Researcher: A loop tryptophan marks this site on the target, a MOSC domain-containing protein from Alphaproteobacteria. The design is a 74-residue minibinder.

The target sequence is: MKPNRKKLDNAIPSILSAPKNDAQIEQLCYRPEFGERNFVDMLPVSVNGGVQGCRWSHSPWLKKKDGSGDPRIQVSILQKRVLDLVYVPGDDEIHPGDTFIVDMDLSHDNLPIGSVIQAGSALLRVSDHWNNACVKWKVRYGSDALDWVRKDENIKFRLRGVLCEIIKDGTIINGELLQKV

The starting binder is: MSVEKIVLLYMEKIWEEFQQEMAAQGIELDLDDPEIKEKFKEFFRRKLEAHGKVYKPEDDEYADEIYEYFRDNQ

A model of the two together, with the target as the first chain:
């Protein structure tokens, strides 16, 4: 059953109580094409190419003026406690497709814009592009879930997740810690 | 294929095709212009009908959500 607004609002304290640092990466995926997700144990990333095998390099949803992919959206991270709240396990079509899932407080207070975080051997920078969720979040999780992530007082909590730029080539490893630099 | 599945699989492609149609017609894409939003809604309707769907009032909500998402992510 899709969560109602009261259940979603009541979960915010638990979501914000997640670890502030040294948080476990719990799931990795890349998206080769729209609607496709490959879940992996290790995921190469590069400054110029983004997530290896991911459609960002050829069909990015956000582009710079020259038509190339905007690096601010190369990696998306979603908080595990949000995923657990909205996602029914075992249906890949309703999985949101974020690059990785982490049990970490992703709020602006913990990870301000410009923060650098280490994921495996890669370095990521929290970008200034807000993940405001799209209609797919509503289709998957309902109108209350979309309104919940977009509510003005909730924007600072980054309930839909955070977008990052890759600033050092490396490999992200499932099960390792995401660490503030 | 349901309208929901079309949105999940093709939202970005539909948007890209809309941009291409506007460019081919020489129409500047001012996303704050309500006329451009109405053109997108008509384009979205045509795409659903091309997939064999009968356009319904609730499908207009998907068109609004898609348009607003891309307008807000420029």
């Amino acid at each position: 059953m899709k969560p109602n607004r009261k259940k979603l609002d009541n979960a915010i304290p638990s979501i914000l109580s997640a670890p502030k640092n040294d948080a476990q990466i719990e799931q990795l995926c890349y998206r080769p094409e729209f609607g496709e997700r490959n879940f992996v144990d290790m995921l190469p990333v590069s400054v110029n190419g983004g997530v290896q095998g991911c459609r960002w390099s050829h069909s990015p949803w956000l582009k710079k003026k020259d038509g190339s992919g905007d690096p601010r959206i190369q990696v998306s991270i979603l908080q595990k406690r949000v995923l657990d709240l909205v996602y029914v396990p075992g249906d890949d079509e309703i999985h949101p497709g974020d690059t990785f899932i982490v049990d970490m407080d992703l709020s602006h207070d913990n990870l301000p814009i410009g923060s650098v975080i280490q994921a495996g051997s890669a370095l990521l920078r929290v970008s200034d592009h807000w993940n405001n969720a799209c209609v797919k979040w509503k289709v998957r999780y309902g109108s209350d879930a979309l309104d919940w992530v977009r509510k003005d007082e909730n924007i600072k909590f980054r309930l839909r997740g955070v977008l990052c730029e890759i600033i050092k080539d490396g490999t992200i490893i499932n099960g390792e810690l995401l660490q503030k630099v | 294929m349901s309208v929901e599945k079309i949105v999940l699989l093709y939202m970005e492609k539909i948007w890209e095709e809309f941009q291409q149609e506007m460019a081919a017609q020489g129409i500047e894409l001012d996303l704050d212009d309500p006329e451009i939003k109405e053109k997108f809604k008509e384009f979205f309707r045509r795409k659903l009908e091309a997939h064999g769907k009968v356009y319904k009032p609730e499908d207009d909500e998907y068109a609004d959500e898609i348009y607003e998402y891309f307008r807000d992510n420029q």

Modeller: None of these binders has been made or tested, so every structure and binding effect is a prediction. The binder's first and third helices face a helical stretch of the target, including Val135, Lys136, Lys138 and Val139, and loops carrying Phe34 and that tryptophan, Trp61.

Researcher: If we swap in Y69W, on helix 3, does the binder hold on any differently?

Modeller: Yes, it is predicted to hold on far better. Tyrosine lies against the target's Trp61, Asn132, Ala133 and Cys134. Tryptophan keeps the Trp61 and Cys134 contacts and hydrogen-bonds to Asn132, so its broader ring and NH donor probably fit these loops better. This candidate becomes the parent sequence.

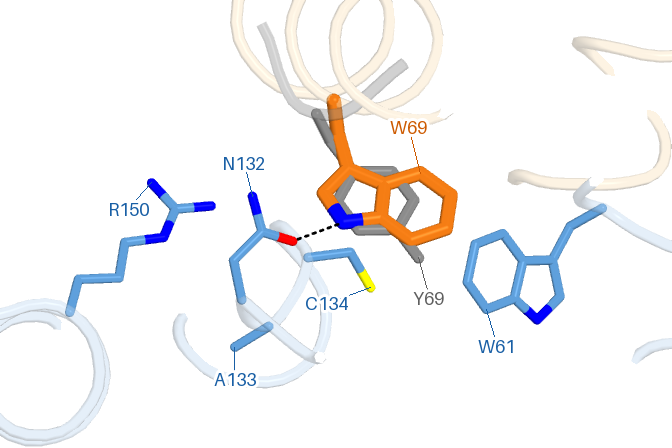
Y69W beside target Trp61, Asn132 and Cys134, with the old side chain gray, the new one orange and target residues blue. The close-ups each come from a single predicted structure, whose polar contacts are dashed; some don't hold up in repeat predictions, and the text doesn't count them.

Researcher: What is the verdict on I36V, in helix 2, with W69Y: tighter, looser or the same?

Modeller: Far looser, by prediction. Binder position 36 has no lasting target contact either way. The restored tyrosine touches target Ala133 and Cys134 but lacks the Trp61 packing and Asn132 hydrogen bond. Given the previous result, that reversal is the likely cause.

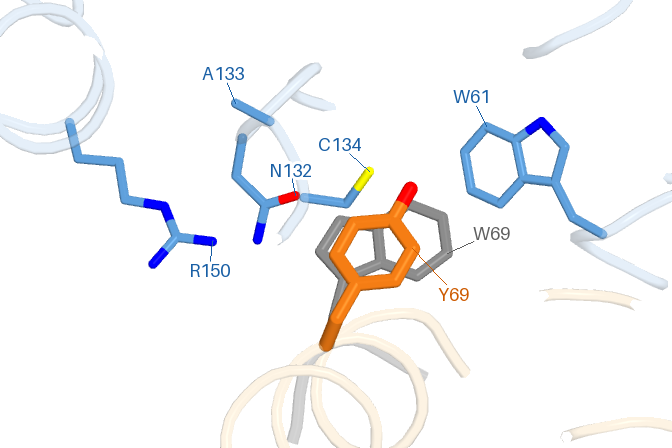
W69Y near target Trp61, Asn132, Ala133 and Cys134.

Researcher: Would binding suffer with E65F, on helix 3?

Modeller: Yes, it is expected to suffer. Glutamate rests on target Val135 and forms a salt bridge with Lys138. Phenylalanine touches both and reaches target Leu146, but cannot pair with the charge. Binder Glu12 also loses its bridge to target Arg55. The added packing apparently fails to compensate.

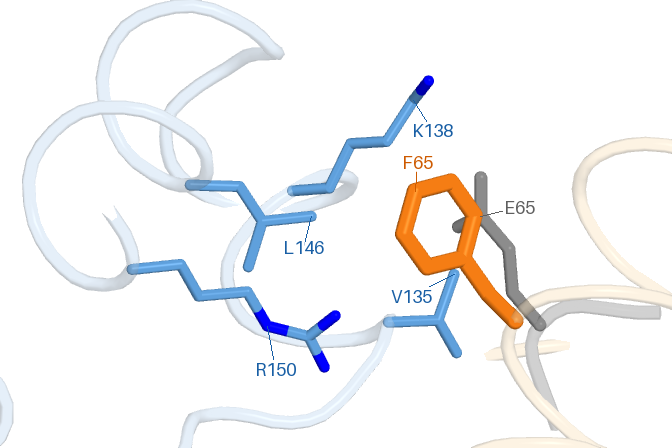
E65F among target Val135, Lys138 and Leu146.

Researcher: How would binding shift with V7L, on helix 1?

Modeller: It is predicted to strengthen. Both side chains only graze target Val135, Lys136 and Val139, so the contacts do not explain the gain. The longer leucine may fill space beside the interface better. V7L joins the parent sequence.

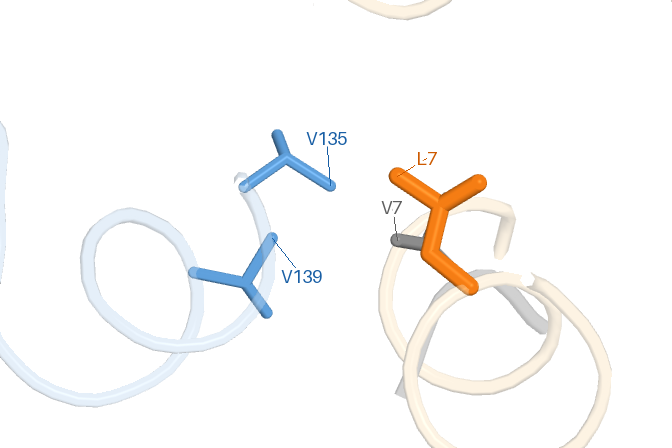
V7L near target Val135 and Val139.

Researcher: How does I66V, on helix 3, affect the bound state?

Modeller: The modelled bound state is essentially unaltered. Either residue just brushes target Val135, so one methyl group seems to matter little here. The parent sequence keeps isoleucine.

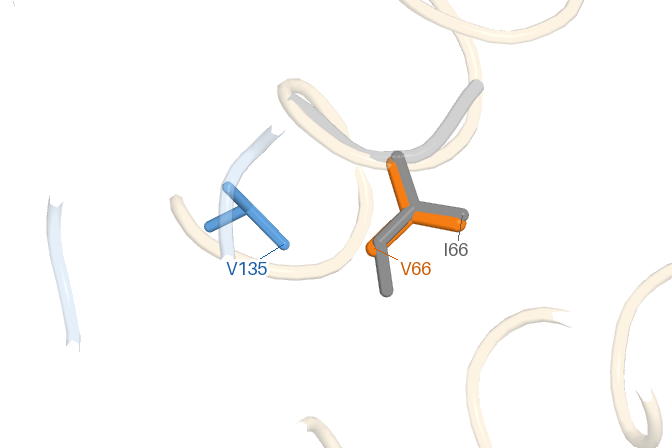
I66V beside target Val135.

Researcher: With L7Q, does the binder hold on any differently?

Modeller: Yes, it is predicted to lose much of its hold. Leucine sits lightly against the target helix, whereas the glutamine candidate cannot be placed reliably, leaving no contacts to compare. A polar amide may be poorly suited to the space near target Val135 and Val139.

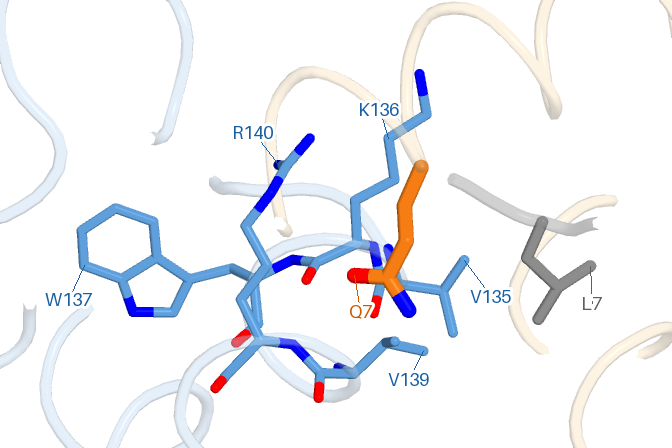
L7Q overlaid on the parent sequence's pose, near target Val135, Lys136 and Val139.

Researcher: Tighter, looser or the same for E4M with E16L, both on helix 1?

Modeller: Much looser in the predictions. Binder Met4 touches target Val139 as glutamate does, and position 16 still only skims target Phe34. Binder Met1 and Lys5 gain contact with target Ile94, and Lys5 trades its salt bridge to target Glu93 for a hydrogen bond to the Asp92 backbone. Binder Leu8 loses its backbone hydrogen bond to target Lys136 and its contact with Arg140. Helix 1 seems to settle differently, though neither mutation can be blamed alone.

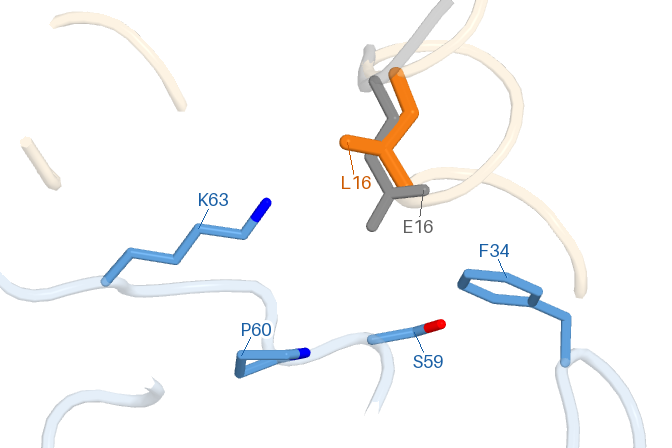
E16L near target Phe34, Ser59, Pro60 and Lys63.

Researcher: Would binding suffer with L7W plus N73H, in the binder's closing loop?

Modeller: Yes, predicted binding suffers badly. No trustworthy bound arrangement emerges. In the parent sequence, Asn73 lies against target Trp61 and His129 and hydrogen-bonds to His129 and Asn132. Histidine might disrupt those bonds, or tryptophan might crowd binder position 7, but this pair cannot separate the two possibilities.

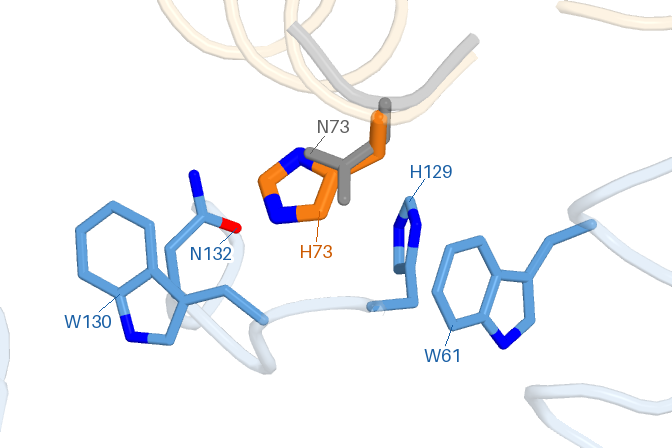
N73H overlaid on the parent sequence's pose, with target Trp61, His129 and Asn132.

Researcher: How would binding shift if helix 1 took on K5R?

Modeller: It is not expected to shift. Lysine and arginine both form a salt bridge with target Glu93, suggesting that either positive group serves. The parent sequence keeps lysine.

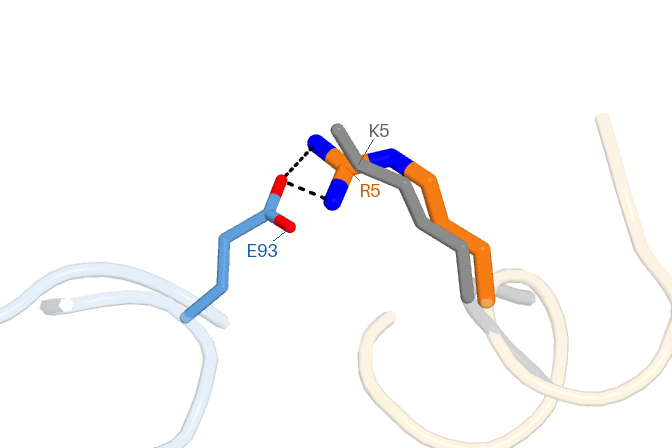
K5R beside target Glu93.

Researcher: What does F70Y, on helix 3, do to the bound state?

Modeller: Its computed stability is about the same. Phenylalanine grazes target Trp61, while tyrosine makes no persistent target contact, so the hydroxyl seems to find no partner there. Binder Ile66 settles against target Val135 without evident benefit, and the mutation is not kept.

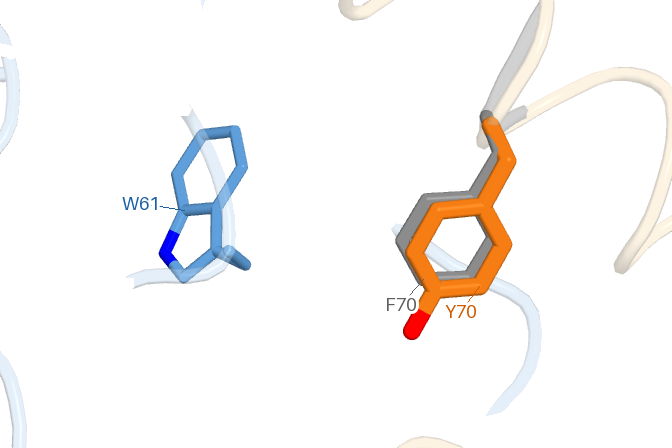
F70Y near target Trp61.

Researcher: Does E12D, on helix 1, change the binder's hold?

Modeller: Not really; the predicted hold is much as before. Aspartate keeps glutamate's contact with target Phe34 and salt bridge to Lys136, and adds a bridge to Arg55, which the current parent sequence lacks. Binder Trp69 gains a hydrogen bond to the target's Ala133 backbone, while binder Leu8 loses its bond to Lys136. These changes may cancel, and glutamate stays.

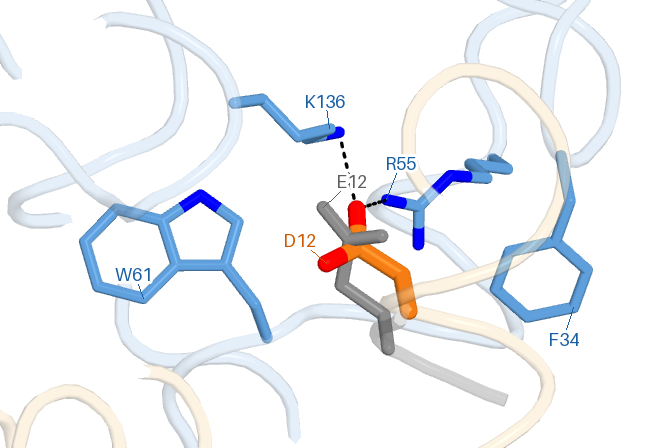
E12D among target Phe34, Arg55 and Lys136.

Researcher: What is your verdict on W69L?

Modeller: Far looser, as modelled. Leucine retains target Cys134 but gives up the Trp61 packing and Asn132 hydrogen bond. Binder Met11, Lys13 and Asn73 also lose their packing against target Cys134, Phe34 and His129, respectively. Hydrophobicity alone seems insufficient without the large ring and its donor.

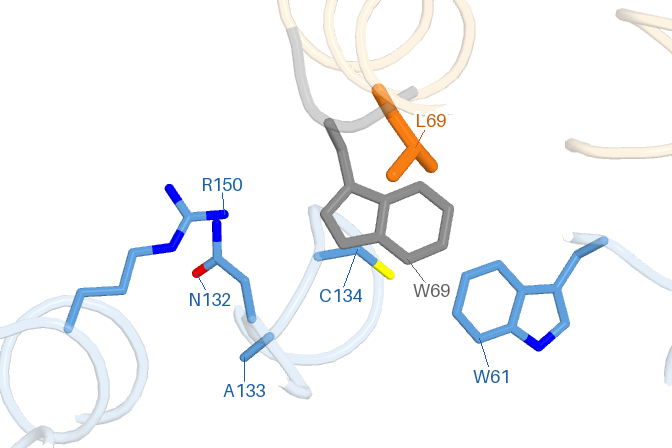
W69L beside target Trp61, Asn132 and Cys134.

Researcher: If M11Q on helix 1 and E65D on helix 3 come together, does binding suffer?

Modeller: No, it is predicted to improve. Binder Gln11 keeps methionine's contacts with target Cys134 and Lys136 and adds Val135. The binder's shorter Asp65 stops packing against target Lys138 but preserves that salt bridge and the Val135 contact. Binder Leu7 and Ile66 now rest on target Val139 and Val135, respectively, while binder Lys13 leaves target Phe34. The helices may seat more closely, though neither mutation earns the credit alone. Both enter the parent sequence.

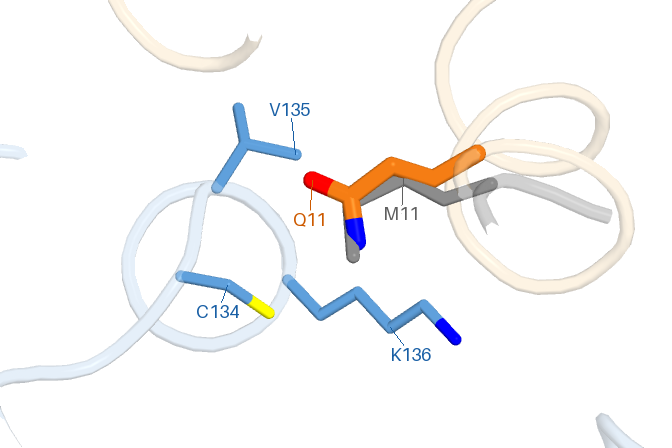
M11Q beside target Cys134, Val135 and Lys136.

Researcher: Which way would V54E, in a binder loop, move binding?

Modeller: Probably neither way, according to the predictions. Neither valine nor glutamate stays in touch with the target, which may be why the new charge is tolerated. Valine remains.

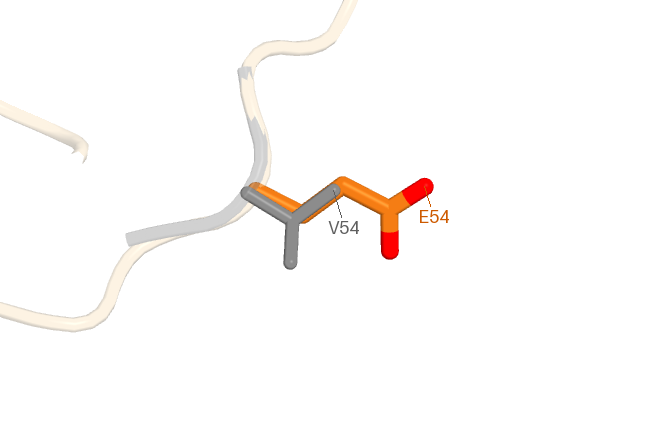
V54E, with no target residue close enough to draw.

Researcher: How would you characterise the bound state with K5I and E12G?

Modeller: It is predicted to be strongly destabilised. Isoleucine loses lysine's salt bridge to target Glu93, while glycine loses the bridge to target Lys136 and most contact with Phe34. Binder Leu8 loses its hydrogen bond to Lys136, and binder Gln11 its packing there. Removing both charge pairs is a plausible cause, and glycine may also loosen the helix, but their shares are unknown.

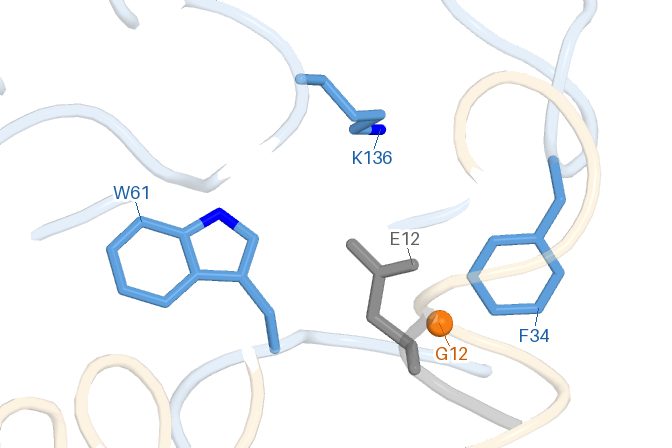
E12G near target Phe34, Trp61 and Lys136.

Researcher: Does E12D alter the hold now that the parent sequence carries Gln11 and Asp65?

Modeller: Yes, the modelled hold weakens. Aspartate still touches target Phe34, but now bridges to Arg55 at the expense of Lys136. Binder Leu8 loses its hydrogen bond in both E12D candidates, so the missing Lys136 salt bridge is the likelier difference. The shorter acid may reach that lysine only in some backgrounds.

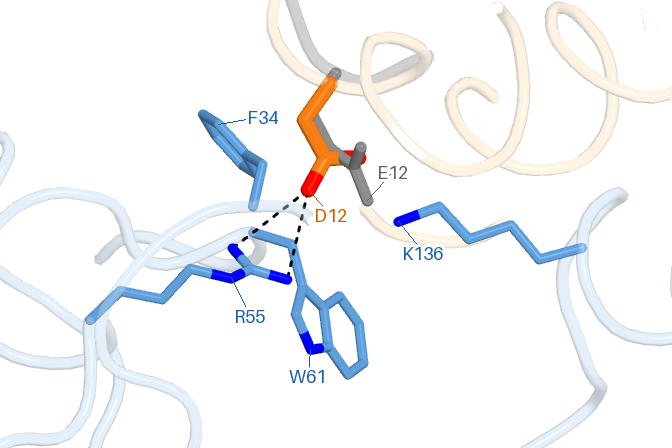
E12D in the later parent sequence, with target Phe34, Arg55 and Lys136.

Researcher: Is K5I with L7A tighter, looser or the same?

Modeller: Far looser, the predictions say. Isoleucine again forfeits the bridge to target Glu93, and alanine touches target Val135 where leucine reaches Val139. Binder Leu8 loses its hydrogen bond to target Lys136, and binder Tyr62 leaves Val135. Lost charge and reduced bulk could both contribute, since neither mutation appears alone.

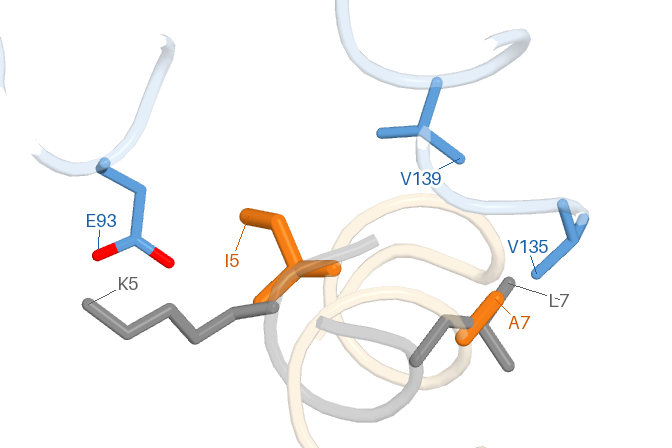
L7A and K5I near target Glu93, Val135 and Val139.

Researcher: Would L8Y, on helix 1, hurt binding?

Modeller: Yes, a large loss is predicted. Leucine nestles against target Lys136, Val139 and Arg140. Tyrosine keeps the latter two and the backbone hydrogen bond, but exchanges Lys136 packing for target Ile94, while binder Leu7 comes off Val139. The ring may be too bulky for helix 1 to sit closely, so leucine stays.

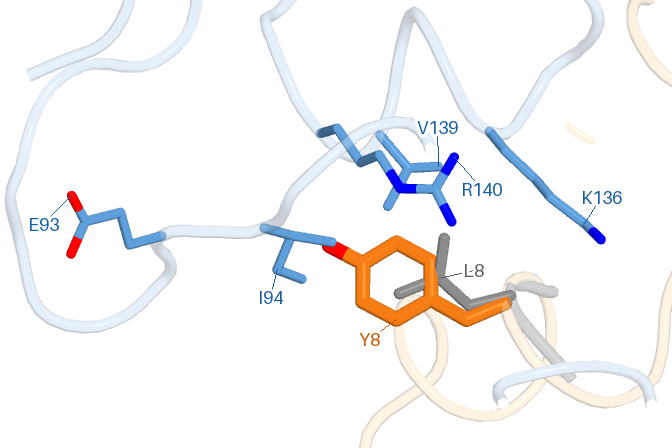
L8Y among target Ile94, Lys136, Val139 and Arg140.

Researcher: Which candidate ranks best overall?

Modeller: The one carrying V7L, M11Q, E65D and Y69W. It is predicted to bind far better than the starting binder, and its interface is modelled with confidence.

Its sequence is: MSVEKILLLYQEKIWEEFQQEMAAQGIELDLDDPEIKEKFKEFFRRKLEAHGKVYKPEDDEYADDIYEWFRDNQ

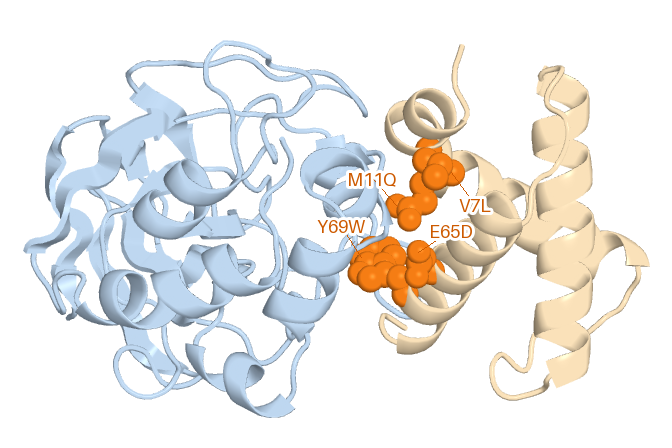
The final complex, with the target pale blue, the binder pale orange and side chains that differ from the start as orange spheres.

Researcher: What does this target want from a binder?

Modeller: On helix 3, the predictions favor tryptophan at 69, against target Trp61 and Cys134 and bonded to Asn132, and an acid at 65 facing target Lys138. The best candidate also pairs its Glu61 with that lysine, covers target Val135 with its Tyr62 and Ile66, and bonds its loop Asn73 to target His129 and Asn132, though the individual worth of these contacts is unsettled.

On helix 1, they favor leucines at 7 and 8 around target Val139, a positive residue at 5 for target Glu93, and an acid at 12 that reaches target Lys136, most reliably glutamate. Glutamine at 11 is favored together with aspartate at 65.

They argue against tyrosine or leucine at 69, glutamine at 7, tyrosine at 8 and phenylalanine at 65, and against combinations that strip charges from helix 1. Extra hydrophobic contact is not predicted to help here when it costs an existing salt bridge.